# Mutating an antibody Fv against a TfoX C-terminal domain-containing protein

The target is a TfoX C-terminal domain-containing protein, or possibly one domain of it.

Target sequence: MSTLSDLPNIGNVLAKLLVDAGVDTPEALRKMGSKEAFIRLKMRDDTCCLHKLYALQGAVEGIRYTYLSKEMNQELKDFFNAL

Starting binder, with VH and VL each numbered sequentially: VH: EVQLVESGGGLVQPGGSLRLSCAASGFTFSDYDMNWVRQAPGKGLEWVGEILTYHAGYTTHYAESVKGRFTISRDDSKNSLYLQMNSLKTEDTAVYYCARDEEEDDGAIKYGLGMDPWGQGTTVTVSS VL: DIVMTQTPLSLSVTPGQPASISCKSSQSLLAQIGKEVLNWVLQKPGQSPQRLIYEASKRSSGVPDRFSGSGSGTDFTLKISRVEAEDVGVYYCMQLLGPYTFGQGTKLEIK

The predicted pose of the binder on its target:
Amino acid sequence: MSTLSDLPNIGNVLAKLLVDAGVDTPEALRKMGSKEAFIRLKMRDDTCCLHKLYALQGAVEGIRYTYLSKEMNQELKDFFNAL
Amino acid sequence: EVQLVESGGGLVQPGGSLRLSCAASGFTFSDYDMNWVRQAPGKGLEWVGEILTYHAGYTTHYAESVKGRFTISRDDSKNSLYLQMNSLKTEDTAVYYCARDEEEDDGAIKYGLGMDPWGQGTTVTVSS
Amino acid sequence: DIVMTQTPLSLSVTPGQPASISCKSSQSLLAQIGKEVLNWVLQKPGQSPQRLIYEASKRSSGVPDRFSGSGSGTDFTLKISRVEAEDVGVYYCMQLLGPYTFGQGTKLEIK
């Protein structure tokens, strides 16, 4: 939906993919968190890359992905590599 | 046509306060993150801070040199960006620019492209 | 804060000759999504700044192809293949990885 693409980092196609995966709104994404939302995307398309996970986490925090802490970046990378 | 017009500059004594405005037109102001950048006389550019959109909770970030003294706000209904400057120092003397953050949507991820365009600037002089 | 260091700080060039400006950052500008978040900005005399180059090497709309950016990581270069009179001004590099910071500026003059 168009309101997801209003969040930081999330483009129009990623917004549509989120809706198709059952993450309908910015509120739903924030409540669900980046990791669970990413799992839903990856279940529908196994080629989802780590960059989308960074984008989602920034959107949840209301910041550009470049502002993610070193600790958060490592946490997300470890999560991605364990999938 | 995208335009940004700053106003509110002037002469103020050290310790004083001043509020700058930036009037935006020619684009959907509420969709864009906004910045303040300053340039002291004969010096280079210094980023002052930013304010994000409603959808990001109007989050603000500031340069260390102005934290606790300057406050950025916006009124999307008036297409206006503001900079409230308190506890002014002589080193705050500068031309102050507002600038729109531009981004590109490659479909999946939106990428920041930096500031474009910039306004014409408004001059703040802090002097006794 | 990420420190941006430009060299030279001043450059005097004969019209038609090339110019090159170096920018070094205190840490890599390769963002976690694989883009070099380095811009070049020009401020012509009496004018507000304007973006010339984004993502290290991409020209903004309307920027002549005699301007080119290159580099990666911590080392970046802006080149002007043939300097023209309208190219005079101060050139700044800036990083977009953290809170925005600029280099000191390089003043380009015509000899």

All structures and effects on binding described here are computed predictions, and none has been measured in an experiment.

## Design 1

Q: In the starting binder, our first reference, VH His55 of CDR-H2 rests against target Asp6, and its backbone hydrogen-bonds to target Arg30. If we mutate histidine 55 to lysine, do we lose predicted affinity?

A: Yes, predicted affinity falls sharply, and histidine stays. The modelled placement is too uncertain to assign new contacts. A positive charge near an aspartate looks attractive, but a flexible chain may be a poor substitute for a flat ring.

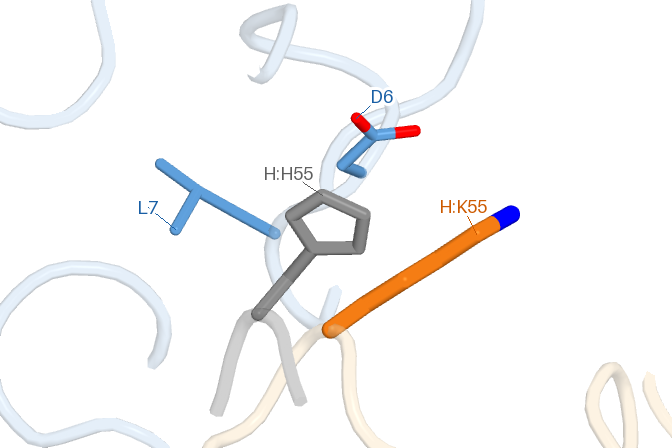
VH histidine 55 to lysine near target Asp6 and Leu7, with the old side chain gray, the new one orange and target residues blue. These views use one predicted model apiece and draw its polar contacts as dashes; the text goes by what most predictions agree on, which may be fewer bonds.

## Design 2

Q: VH Ala56, in CDR-H2, sits against the target's loop residues Pro8 and Gly62. Is the predicted effect of alanine 56 to histidine on affinity enhancing, neutral or detrimental?

A: Detrimental, so the reference keeps alanine. Histidine still meets target Pro8 but loses Gly62, which suggests that its ring cannot settle where the methyl group fits.

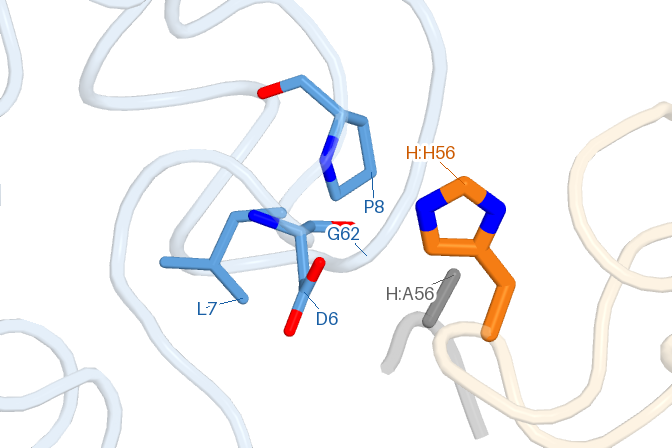
VH alanine 56 to histidine, with target Asp6, Leu7, Pro8 and Gly62.

## Design 3

Q: VL Leu97, in CDR-L3, leans on target Thr66 and hydrogen-bonds to it through the backbone. Is predicted binding weaker or stronger with leucine 97 to asparagine?

A: Stronger, and this design becomes the reference. Asn97 only grazes target Thr66, and VL Gln32 loses its hydrogen bond to target Asn73. The contacts do not explain the gain.

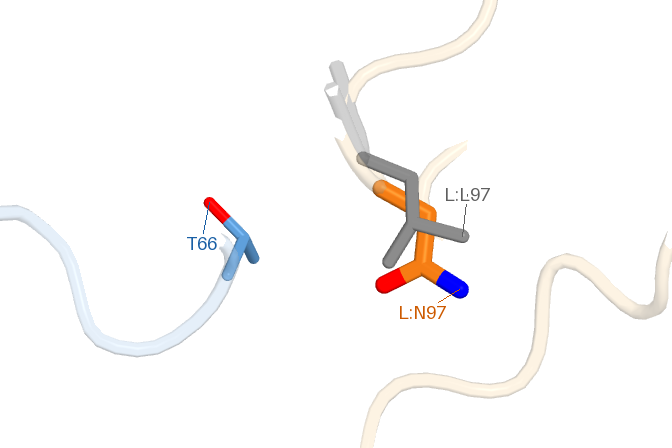
VL leucine 97 to asparagine, beside target Thr66.

## Design 4

Q: In the current reference, VH His55 lies against target Ser2 and Asp6. Does mutating histidine 55 to phenylalanine cost predicted affinity?

A: No, predicted affinity rises, and VH Phe55 joins VL Asn97 in the reference. The new ring contacts target Asp6. Elsewhere, VH Leu52 meets target Ile63, and VL Gln32 regains its hydrogen bond to target Asn73. Given the lysine result, this site probably prefers a flat ring and has little need for histidine's nitrogens.

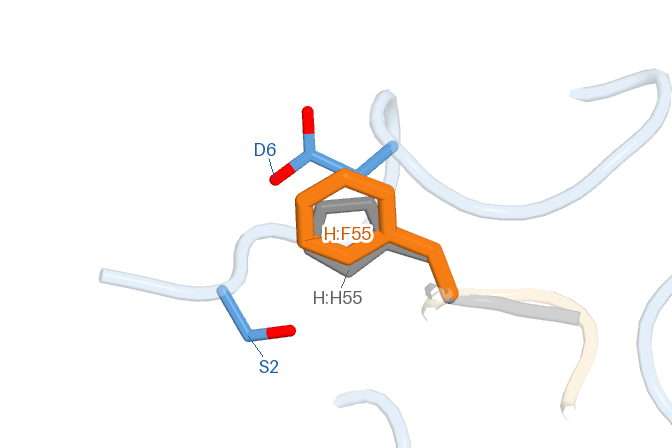
VH histidine 55 to phenylalanine, with target Ser2 and Asp6.

## Design 5

Q: VL Gly34, in CDR-L1, makes only glancing contact with target His51. How would you classify glycine 34 to serine for predicted affinity: enhancing, neutral or detrimental?

A: Detrimental, and glycine is retained. Serine's contact with target His51 is just as faint, while VH Gly107 gains a backbone hydrogen bond with target Asn12. Neither accounts for the loss, though the loop may need a backbone shape that glycine adopts more easily.

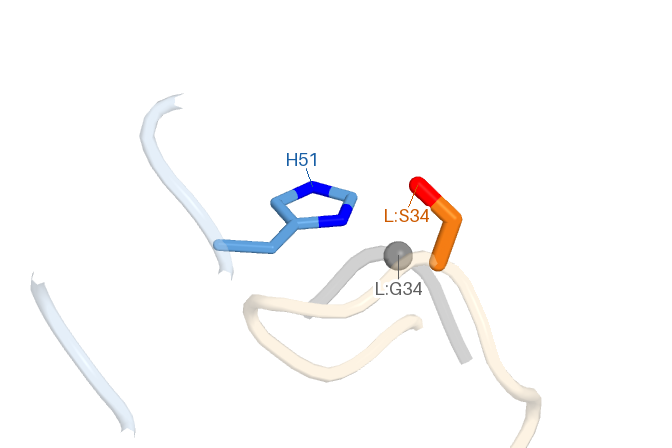
VL glycine 34 to serine, near target His51.

## Design 6

Q: VL Pro99, in CDR-L3, lies against target Tyr67. Should we expect a weaker or stronger binder with proline 99 to tyrosine?

A: Weaker, by prediction, so the reference stands. The new tyrosine also contacts target Tyr67, but its larger ring finds no additional partner. Proline may supply the same contact while holding the loop in shape.

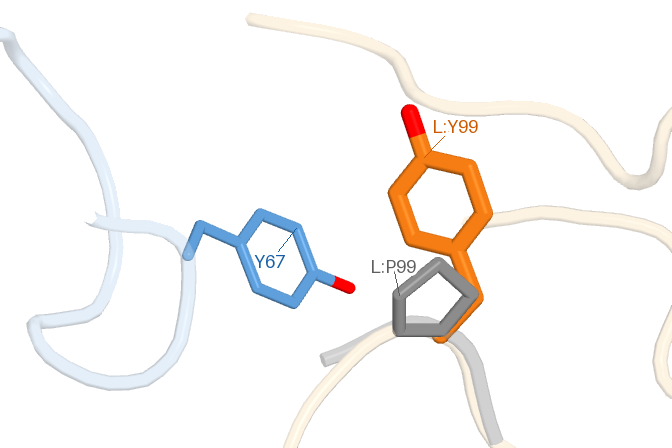
VL proline 99 to tyrosine, beside target Tyr67.

## Design 7

Q: VH Gly112, in CDR-H3, has no consistent contact with the target. If we change glycine 112 to asparagine, do we lose computed affinity?

A: No, computed affinity is about the same, and the mutation is not carried forward. Asn112 reaches target Arg64, while VH Asp33 loses its close packing with that arginine. The two changes may simply cancel.

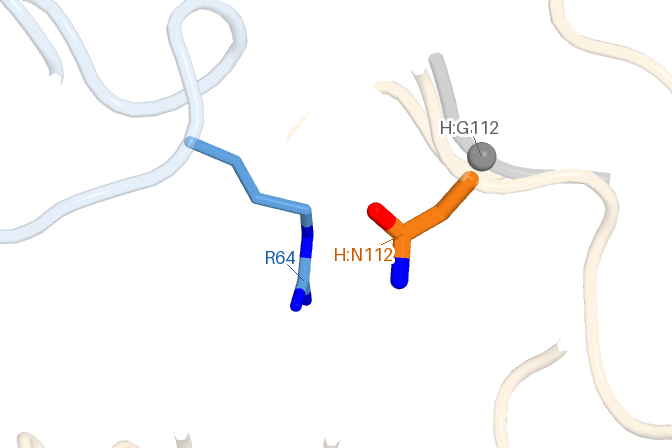
VH glycine 112 to asparagine, with target Arg64.

## Design 8

Q: VL Asn97 only brushes target Thr66. With VH Phe55 now present, is reverting asparagine 97 to leucine enhancing, neutral or detrimental for predicted affinity?

A: Detrimental, so asparagine remains. Leucine recovers its packing and backbone hydrogen bond with target Thr66, and VH Gly107 gains backbone bonds with target Asn12 and Leu14. However, packing is lost between VH Glu50 and target Tyr67, and between VH Leu52 and target Ile63. Asparagine is favored in both backgrounds, perhaps because it suits the loop's own shape or exposure to water.

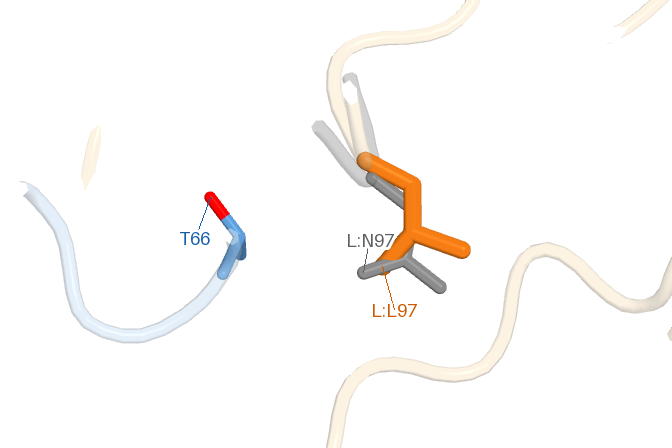
VL asparagine 97 to leucine, beside target Thr66.

## Design 9

Q: The methyl group of VH Ala56 touches target Pro8 and Gly62. Weaker or stronger in the model: the binder with alanine 56 to tyrosine?

A: Much weaker in the model, and alanine stays. Tyrosine keeps both contacts, and VL Tyr100 gains a hydrogen bond to target Arg64. But VH Thr59 loses its hydrogen bond to the backbone of target Gly62, while VH Leu52 and Asp33 lose packing with target Ile63 and Arg64, respectively. The bulky ring probably pushes its neighbors out of position.

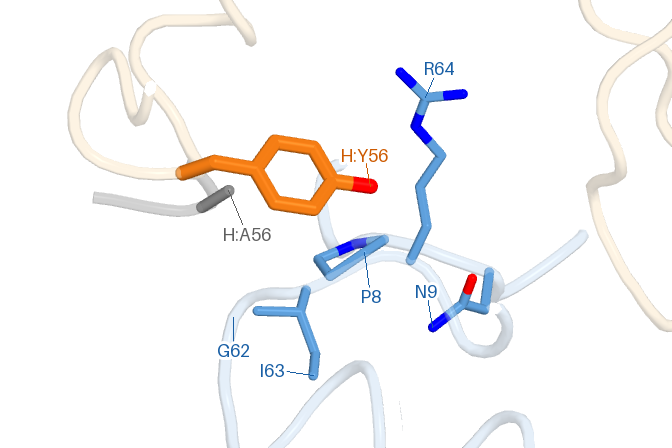
VH alanine 56 to tyrosine, with target Pro8, Asn9, Gly62, Ile63 and Arg64.

## Design 10

Q: Starting again from VH Ala56 against target Pro8 and Gly62, do we lose predicted affinity by mutating alanine 56 to tryptophan?

A: Yes, by a large margin, and the reference is unchanged. Tryptophan spreads across target Leu7, Pro8, Arg30, Ala59 and Gly62, and both VH Gly107 and VL Tyr100 gain hydrogen bonds. Yet VH Asp33, Leu52 and Thr59 suffer the same losses as with tyrosine. A large side chain can apparently touch more of the target while spoiling the fit around it.

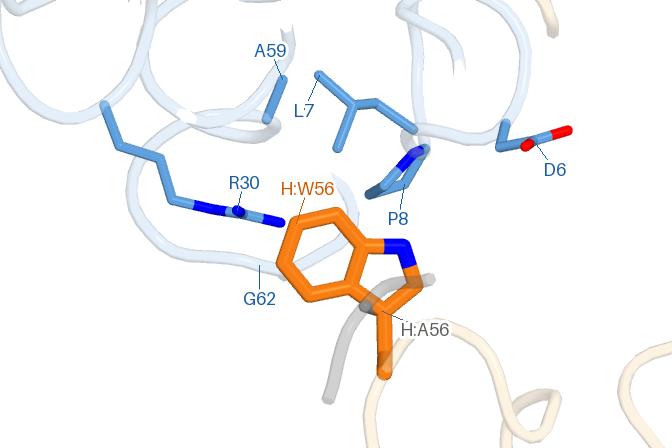
VH alanine 56 to tryptophan, with target Asp6, Leu7, Pro8, Arg30, Ala59 and Gly62.

## Design 11

Q: VH Ala56 offers target Pro8 and Gly62 a nonpolar surface. Classify the predicted effect of alanine 56 to leucine on affinity: enhancing, neutral or detrimental?

A: Strongly detrimental, so alanine is kept. The model gives no reliable arrangement from which to read leucine's contacts. Since leucine is also nonpolar, its size and branching are the likelier problem.

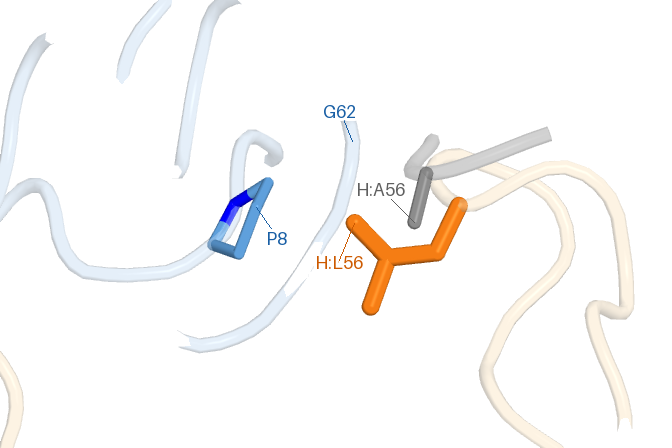
VH alanine 56 to leucine, near target Pro8 and Gly62.

## Design 12

Q: At the same contact with target Pro8 and Gly62, does VH alanine 56 to aspartate make predicted binding weaker or stronger?

A: Far weaker, and the mutation is dropped. Aspartate touches target Pro8 but not Gly62. VH Gly107 gains a backbone bond with target Leu14, but VH Leu52 loses target Ile63, and VH Thr59 loses its bond to target Gly62. Every replacement tried here is larger than alanine, so crowding is a plausible common cause, and aspartate may add the cost of burying a charge.

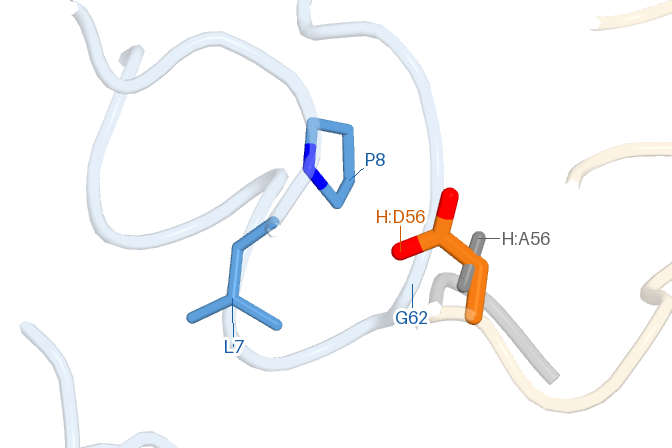
VH alanine 56 to aspartate, with target Leu7, Pro8 and Gly62.

## Design 13

Q: VH Ile109, in CDR-H3, nestles against His51 and Ala55 on a target helix. If we mutate isoleucine 109 to glutamine, does predicted affinity fall?

A: Yes, steeply, so isoleucine remains. Glutamine reaches the same residues, and contacts appear between VH His61 and target Ile63 and between VL Ala31 and target Tyr65. However, VH Ala108 loses its backbone hydrogen bond with target Gly11. A polar amide probably suits this patch poorly and unsettles the adjacent backbone pairing.

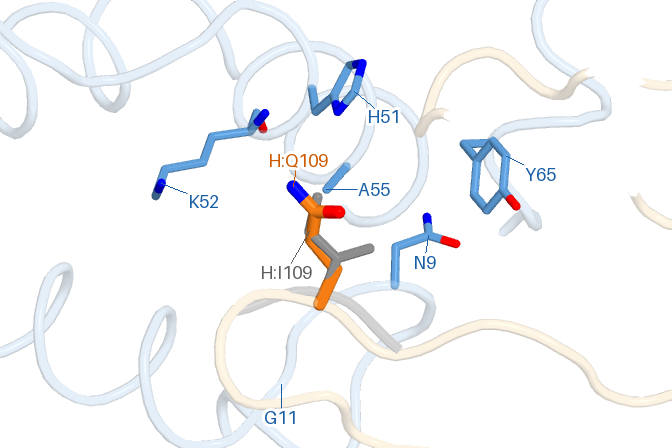
VH isoleucine 109 to glutamine, with target Asn9, Gly11, His51, Lys52, Ala55 and Tyr65.

## Design 14

Q: VH Ala108, in CDR-H3, shares a backbone hydrogen bond with target Gly11. For computed affinity, is alanine 108 to proline enhancing, neutral or detrimental?

A: Detrimental, and the reference holds. Proline keeps that bond, adds one with the backbone of target Leu14 and touches target Val13. Meanwhile, VH Asp105 and Lys110 lose packing with target Gly11, and Asp105 rearranges its bonds to target Asn12. The rigid ring may distort a loop that already fits closely.

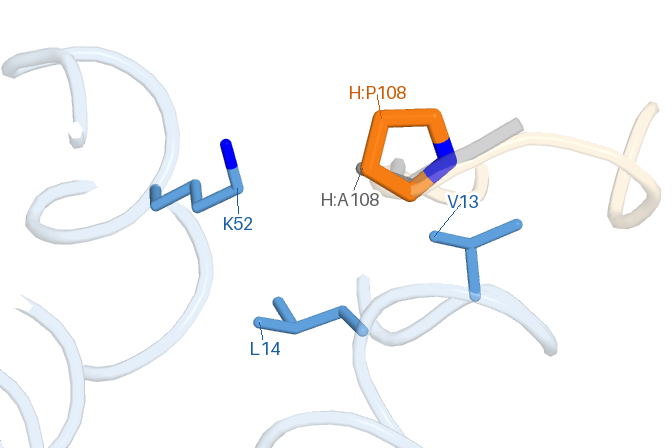
VH alanine 108 to proline, with target Val13, Leu14 and Lys52.

## Design 15

Q: The ring of VH Phe55 rests on target Asp6. Is the binder with phenylalanine 55 to asparagine predicted to be weaker or stronger?

A: Much weaker, so phenylalanine stays. Asparagine keeps the contact with target Asp6 and hydrogen-bonds to target Ser2 and, through its backbone, to target Arg30. Such bonds compete with water and may not repay the loss of a broad surface. As with lysine, the likely fault is the missing ring.

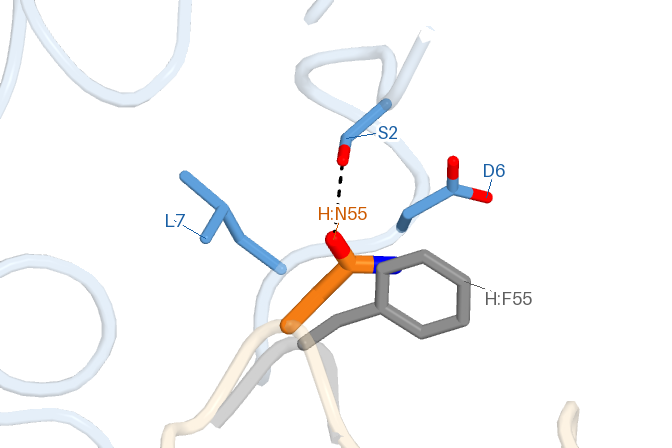
VH phenylalanine 55 to asparagine, with target Ser2, Asp6 and Leu7.

## Design 16

Q: VL Ile33, in CDR-L1, contacts target His51 and Tyr65, and its backbone hydrogen-bonds to that histidine. Do we lose predicted affinity with isoleucine 33 to methionine?

A: No, we gain it, and VL Met33 enters the reference. Methionine keeps both packing partners and also reaches target Tyr54 and Ala55. The backbones of VL residues 32 and 33 no longer bond to target His51, while VH Gly107 gains a backbone bond with target Asn12. The longer, unbranched chain probably follows the helix surface well enough to outweigh the lost bonds.

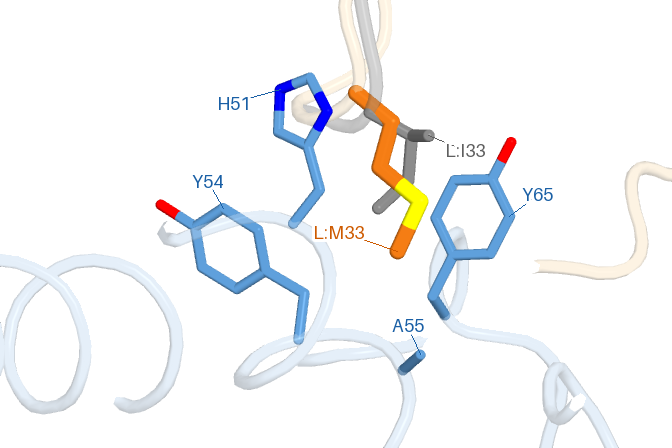
VL isoleucine 33 to methionine, with target His51, Tyr54, Ala55 and Tyr65.

## Design 17

Q: VL Gly98, in CDR-L3, skims target Thr66 and Tyr67. Is the predicted effect of glycine 98 to valine on affinity enhancing, neutral or detrimental?

A: Strongly detrimental, and glycine is kept. Valine presses against target Tyr67, but VL Pro99 loses that contact. VH Phe55 picks up target Ser2, while VH Leu52 loses target Ile63 and VH Thr59 loses its bond to target Gly62. The branched side chain may reshape CDR-L3 and shift how VH sits.

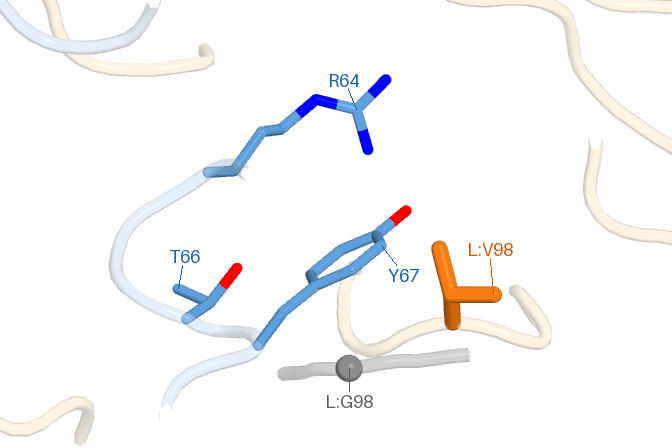
VL glycine 98 to valine, with target Arg64, Thr66 and Tyr67.

## What the predictions favor

Design 16 is the best overall, with predicted binding far stronger than at the start. It carries VH histidine 55 to phenylalanine, VL isoleucine 33 to methionine and VL leucine 97 to asparagine.

Final binder: VH: EVQLVESGGGLVQPGGSLRLSCAASGFTFSDYDMNWVRQAPGKGLEWVGEILTYFAGYTTHYAESVKGRFTISRDDSKNSLYLQMNSLKTEDTAVYYCARDEEEDDGAIKYGLGMDPWGQGTTVTVSS VL: DIVMTQTPLSLSVTPGQPASISCKSSQSLLAQMGKEVLNWVLQKPGQSPQRLIYEASKRSSGVPDRFSGSGSGTDFTLKISRVEAEDVGVYYCMQLNGPYTFGQGTKLEIK

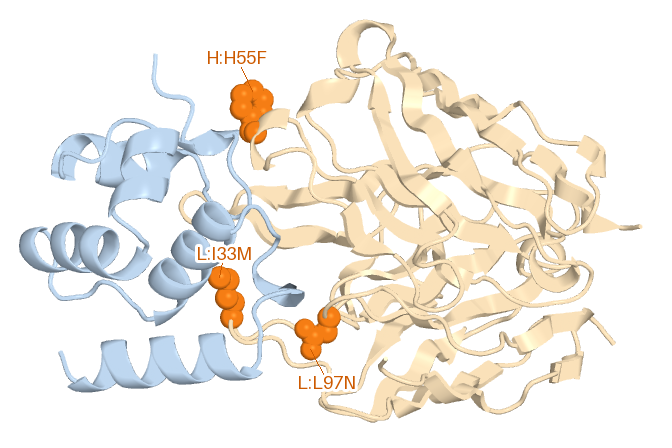
The final complex, with the target pale blue, the binder pale orange and the side chains that differ from the start as orange spheres.

The modelled interface has a polar core. VH Asp33, Glu50 and Asp101 form salt bridges with target Arg64, and the backbones of VH Gly107, Ala108 and Lys110 pair with the target's stretch from Asn9 to Val13. VH Thr59 bonds to target Gly62, and VL Gln32 to target Tyr65 and Asn73. Of these binder residues only Ala108 is varied, so the others' importance is inferred from structure alone.

Around that core, the predictions favor well-fitted nonpolar side chains: an aromatic ring at VH 55, a small alanine at VH 56, and isoleucine at VH 109 with a flexible methionine at VL 33 against the target helix bearing His51 and Ala55. Near target Thr66 and Tyr67, they favor VL Asn97, Gly98 and Pro99.

They disfavor bulk or charge at VH 56, loss of the ring at VH 55, a polar amide at VH 109, proline at VH 108 and the tested replacements of VL Gly34, Gly98 and Pro99. They also caution against adding contacts at the expense of the fit of VH Leu52 and Thr59 against target Ile63 and Gly62.